# Mutations in a minibinder against a four-helix bundle protein

The target was a four-helix bundle protein from Bacteria candidate phyla.

Target sequence: MKSFEDLDAWKVAMDLVEEIYAITRTFPKEEVFGLTSQVRRASTSIVANIAEGFCRHTYADKANRYVIARGESGEVKTYLLVALRLKIVPSDQLKRAFELVERTGKLLSGLIKSTRNL

Starting binder sequence: EPEPSPGEQAALRSYLDLLRKAAATGGDTPEARAKFRERERINLRGALKRDDLSPEVRAAFEERLENL

All structures and binding effects below are model predictions, and experiments might show otherwise.

## 1. E3D

Binder E3, in the N-terminal loop, formed a salt bridge with target K87. In the computational screen, E3D was predicted to strengthen binding, and it was carried forward. D3 kept the salt bridge, and its shorter side chain may have held the charge in place with less flexibility.

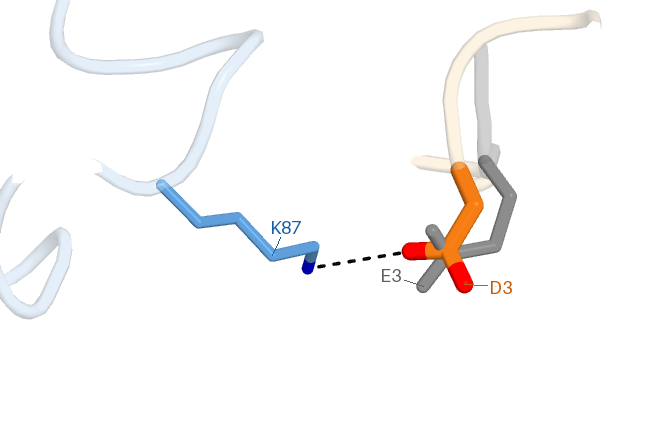
E3D beside target K87, with the old side chain in gray, the new one in orange and target residues in blue. In every panel, a dashed line is a polar contact in that particular model; some don't hold up in repeat predictions, and the text doesn't count them.

## 2. A60S

The backbone of binder A60, in helix 3, was hydrogen-bonded to target T78. With A60S, affinity was expected to stay about the same, and the mutation was not kept. S60 also hydrogen-bonded to T78, so the added hydroxyl apparently offered little net gain.

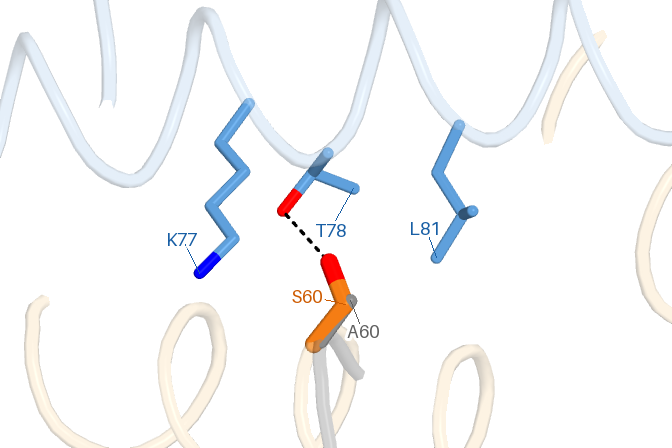
A60S with target K77, T78 and L81.

## 3. Y15F

Binder Y15, in helix 1, rested against target Y79 and V82. The Y15F variant was modelled as binding less strongly than the best design so far. F15 retained these contacts and reached target T78, so lost packing did not explain the result. The hydroxyl may have suited this partly polar surface.

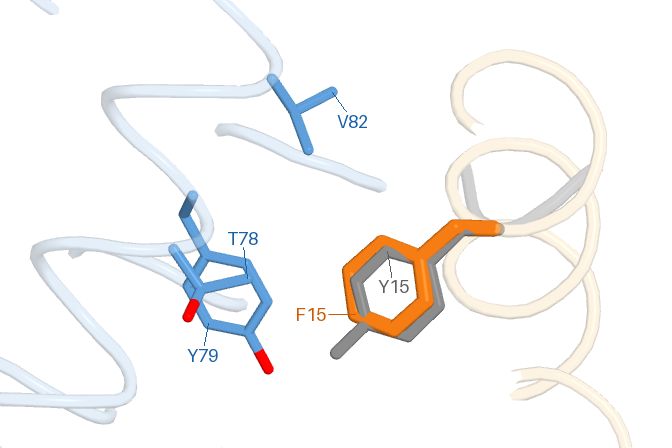
Y15F with target T78, Y79 and V82.

## 4. L12E

Binder L12, in helix 1, lay against target V82, R85 and L86. Here L12E sharply lowered predicted binding. No reliable complex was obtained. Burying a carboxylate against valine and leucine probably cost more than the nearby arginine could repay.

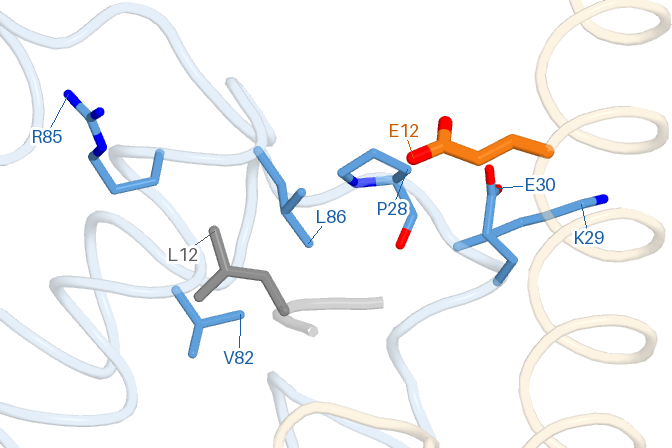
L12E overlaid on the earlier design's pose, with target residues including V82, R85 and L86.

## 5. L12V

L12V placed a smaller hydrophobic residue at the same site, facing target V82, R85 and L86. The screen predicted that it would greatly weaken binding. The binder could not be placed with confidence, suggesting that the patch required the length and shape of leucine as well as its hydrophobicity.

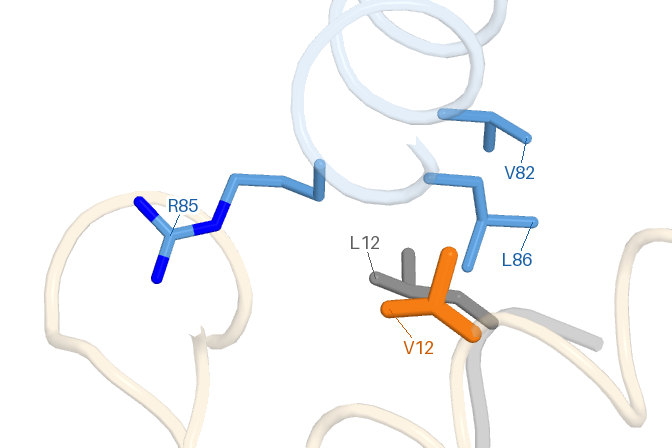
L12V with target V82, R85 and L86.

## 6. E56R

Binder E56, in helix 3, contacted target L81. With E56R, affinity was expected to increase, and this variant became the best design so far. R56 kept the L81 contact and extended to target F98, although binder R37 now lay near the similarly charged target R41. The long arginine side chain probably covered more hydrophobic surface, and its guanidinium group may have suited the aromatic ring.

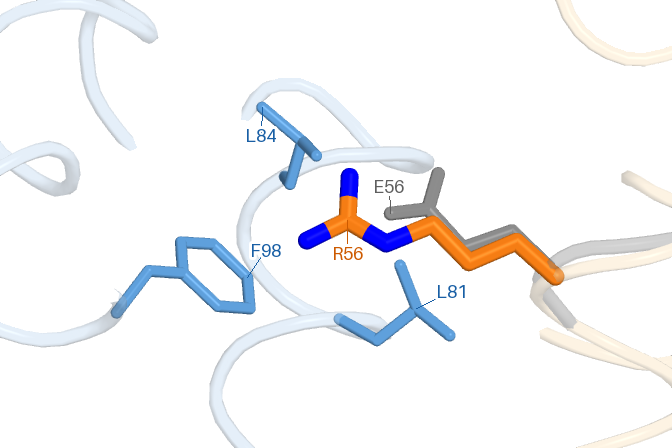
E56R with target L81, L84 and F98.

## 7. Q9E

Binder Q9, in helix 1, only grazed target L86. The Q9E variant was predicted to bind less strongly than the best design so far. E9 remained peripheral, but binder L16 lost contact with L86, binder A23 shifted from target F33 to Q38, and binder R33 replaced R37 near target R41. These scattered changes offered no clear cause.

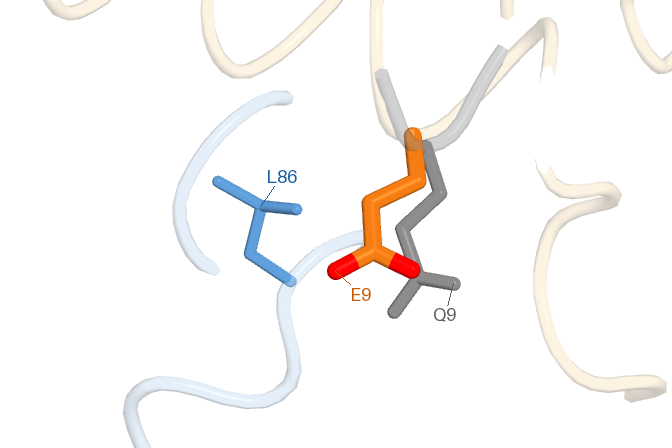
Q9E beside target L86.

## 8. A60S

In the design now carrying R56, binder A60 made slight contact with target T78 and L81. Here A60S kept predicted binding roughly steady and was not retained. S60 settled against L81, while binder F61 moved from T78 to L81. Either small side chain appeared acceptable at this position.

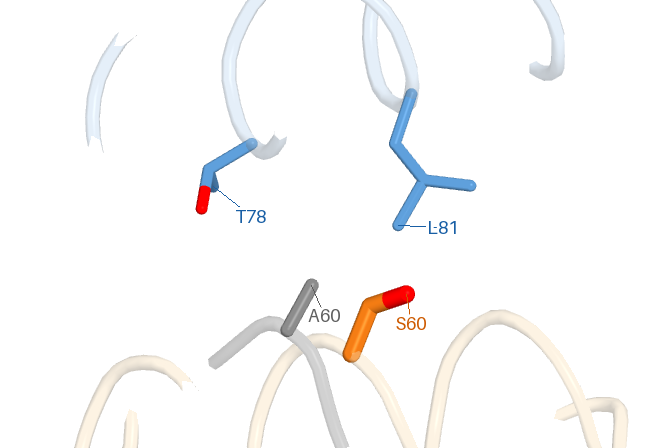
A60S with target T78 and L81.

## 9. L12W

L12W introduced a large aromatic ring where binder L12 met target V82, R85 and L86. In the screen, it was predicted to weaken binding severely. W12 kept those contacts and added target L81, but binder L16 came away from target E31 and L35, and binder R56 approached the positive target R85. The extra bulk probably disturbed the neighboring fit.

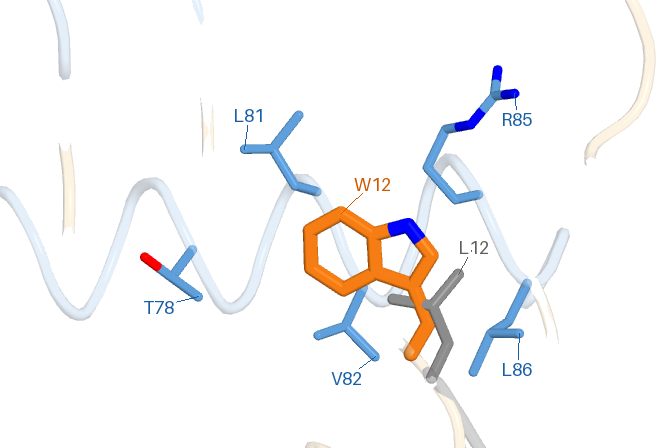
L12W with target T78, L81, V82, R85 and L86.

## 10. F61S

Binder F61, in helix 3, sat against target T78. With F61S, affinity was expected to fall steeply. The prediction gave no dependable binding arrangement. Serine could not replace the ring's nonpolar surface, which may have supported both the interface and the binder's own fold.

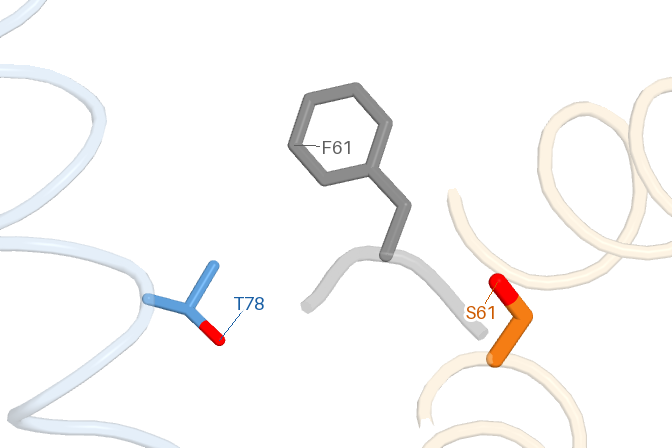
F61S overlaid on the earlier design's pose, beside target T78.

## 11. E8P

Binder E8, early in helix 1, formed a salt bridge with target R85. The E8P variant was modelled as binding far less strongly than the best design so far, and its position on the target was uncertain. Proline removed the charge and may also have distorted the helix, and these effects could not be separated.

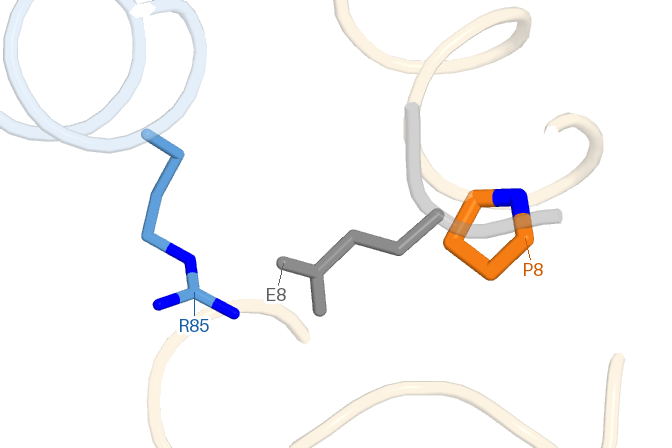
E8P overlaid on the earlier design's pose, beside target R85.

## 12. N67L

Binder N67, at the end of helix 3, lightly touched target G71. Here N67L lowered predicted binding. L67 only skimmed target R70 and G74, while binder R33 gained a salt bridge with target E75 but also approached target R41. The leucine probably found too little hydrophobic surface to bury at this edge.

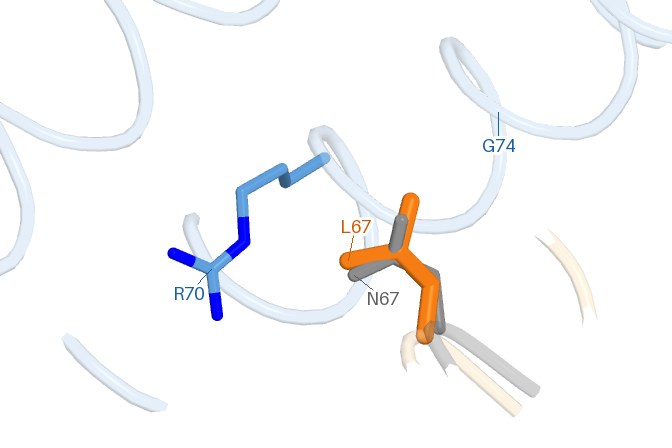
N67L with target R70 and G74, showing the old binder overlaid on the new pose.

## 13. Q9E, A60S and R64Q

Binder Q9 grazed target L86, and binder A60 grazed target T78 and L81. Binder R64, in helix 3, lay against target E75 and formed a salt bridge with it. The screen predicted that Q9E, A60S and R64Q together would greatly weaken binding. No credible complex emerged. Loss of the salt bridge was a plausible cause, since the other mutations had been less damaging individually, but R64Q was not tested alone.

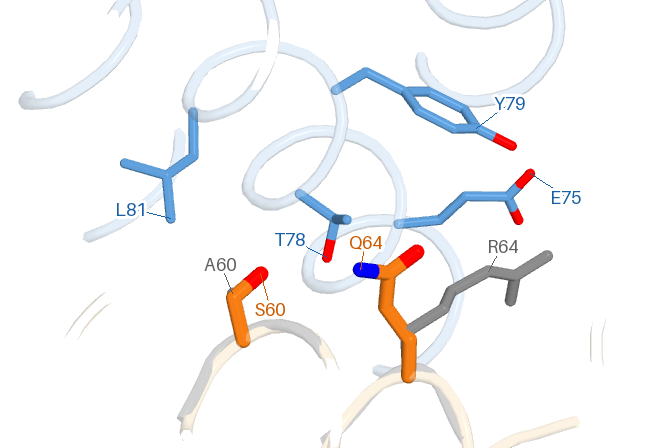
R64Q and A60S overlaid on the earlier design's pose, with target E75, T78, Y79 and L81.

## 14. R20I

Binder R20, in helix 1, formed a salt bridge with target E31 and contacted target G34. With R20I, affinity was expected to decrease. I20 scarcely reached either residue, and binder L16 shifted from E31 to target V32. A short, uncharged side chain apparently could not substitute for arginine beside this acidic stretch.

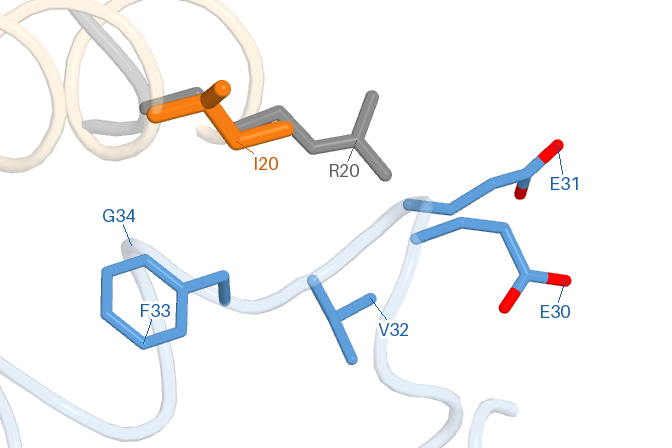
R20I with target E30, E31, V32, F33 and G34.

## 15. P2W

Binder P2, in the N-terminal loop, made a backbone hydrogen bond to target R85. The P2W variant was predicted to bind much less strongly than the best design so far. The hydrogen bond persisted, and the contacts did not account for so large a drop. Proline may have stiffened the loop, whereas the tryptophan ring found no partner.

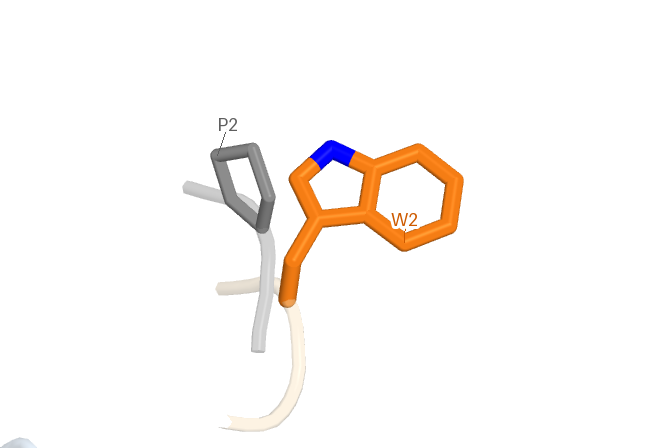
P2W, with no target residue close enough to be drawn.

## 16. D3R

Binder D3 held the salt bridge with target K87. Here D3R lowered predicted binding. R3 lost that bridge and only brushed target R85. Together with E3D, this suggested that the basic target surface favored an acidic residue at this position.

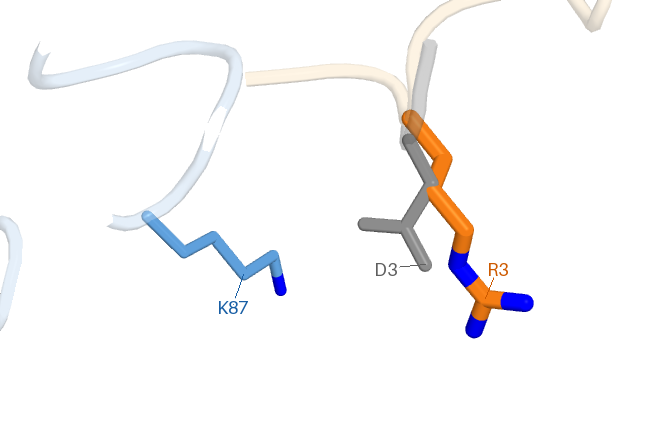
D3R beside target K87.

## 17. R64E

R64E reversed the charge of binder R64, which had both nonpolar contact and a salt bridge with target E75. In the screen, it was predicted to weaken binding drastically. No trustworthy placement was found. An attraction had probably become a repulsion, consistent with the outcome of the design containing R64Q.

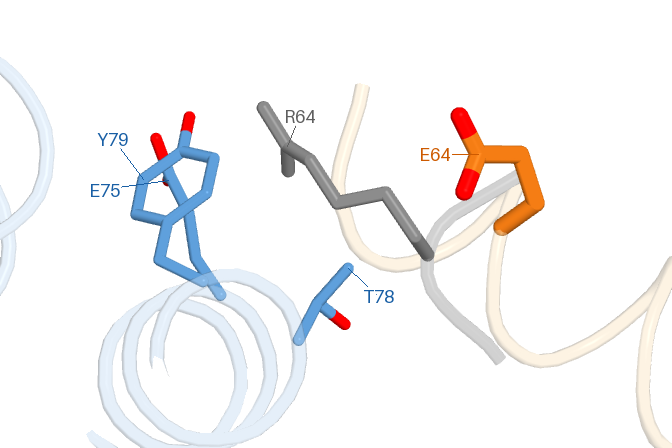
R64E overlaid on the earlier design's pose, with target E75, T78 and Y79.

## 18. L12V

L12V was tested in the design carrying R56, where binder L12 still contacted target V82, R85 and L86. With this mutation, affinity was expected to drop sharply. This time V12 was modelled touching the same residues, and binder L16 also reached V82. The contacts alone did not explain the loss, but the shorter, β-branched valine may have filled the site less snugly and favored the helix less.

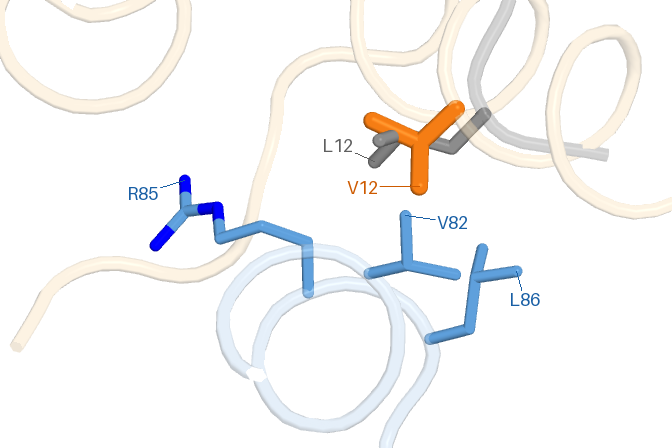
L12V with target V82, R85 and L86.

## 19. Q9E, E40Q and R50H

Binder Q9 lightly touched target L86, binder E40 in helix 2 lightly touched target Y79, and binder R50, in a loop, had no persistent target contact. The variant combining Q9E, E40Q and R50H was predicted to bind more strongly than the best design so far, and all were kept. The new residues remained just as peripheral. Binder R37 no longer lay near target R41, and binder Y15 lost contact with target V82. R37 had also moved away in weaker designs, so the contacts did not explain the gain. Q9E alone had been unfavorable, and no single mutation could be credited.

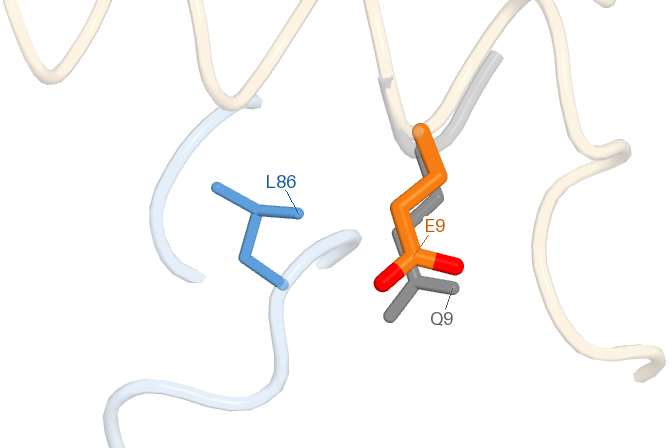
Q9E beside target L86.

## The best design and the target's preferences

The best design overall carried E3D, Q9E, E40Q, R50H and E56R. It was predicted to bind far more strongly than the starting binder, with a confidently modelled interface.

Final binder sequence: EPDPSPGEEAALRSYLDLLRKAAATGGDTPEARAKFRERQRINLRGALKHDDLSPRVRAAFEERLENL

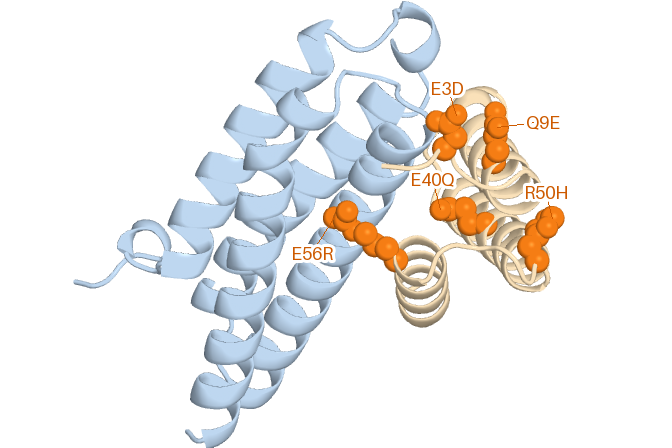
The final complex, with the target in pale blue, the binder in pale orange and side chains that differ from the start as orange spheres.

The predictions favored a closely fitted hydrophobic center. Binder position 12 needed leucine against target V82, R85 and L86, as smaller, larger and charged replacements all fared much worse. Tyrosine was preferred to phenylalanine at binder position 15, against target Y79, and a large nonpolar ring to serine at position 61, against target T78. Binder L16 and L19 extended this surface toward target L35 and Q38 but were never mutated.

Around this center, the predictions favored complementary charges: binder D3 and E8 facing target K87 and R85, and binder R20 and R64 facing target E31 and E75. Arginine was also preferred at binder position 56, where it reached target L81 and F98. Position 60 accepted alanine or serine.

The changes to avoid were removing or reversing these paired charges, resizing binder L12, putting proline at position 8, and placing hydrophobic bulk at positions 2 or 67, where it had little target surface to cover.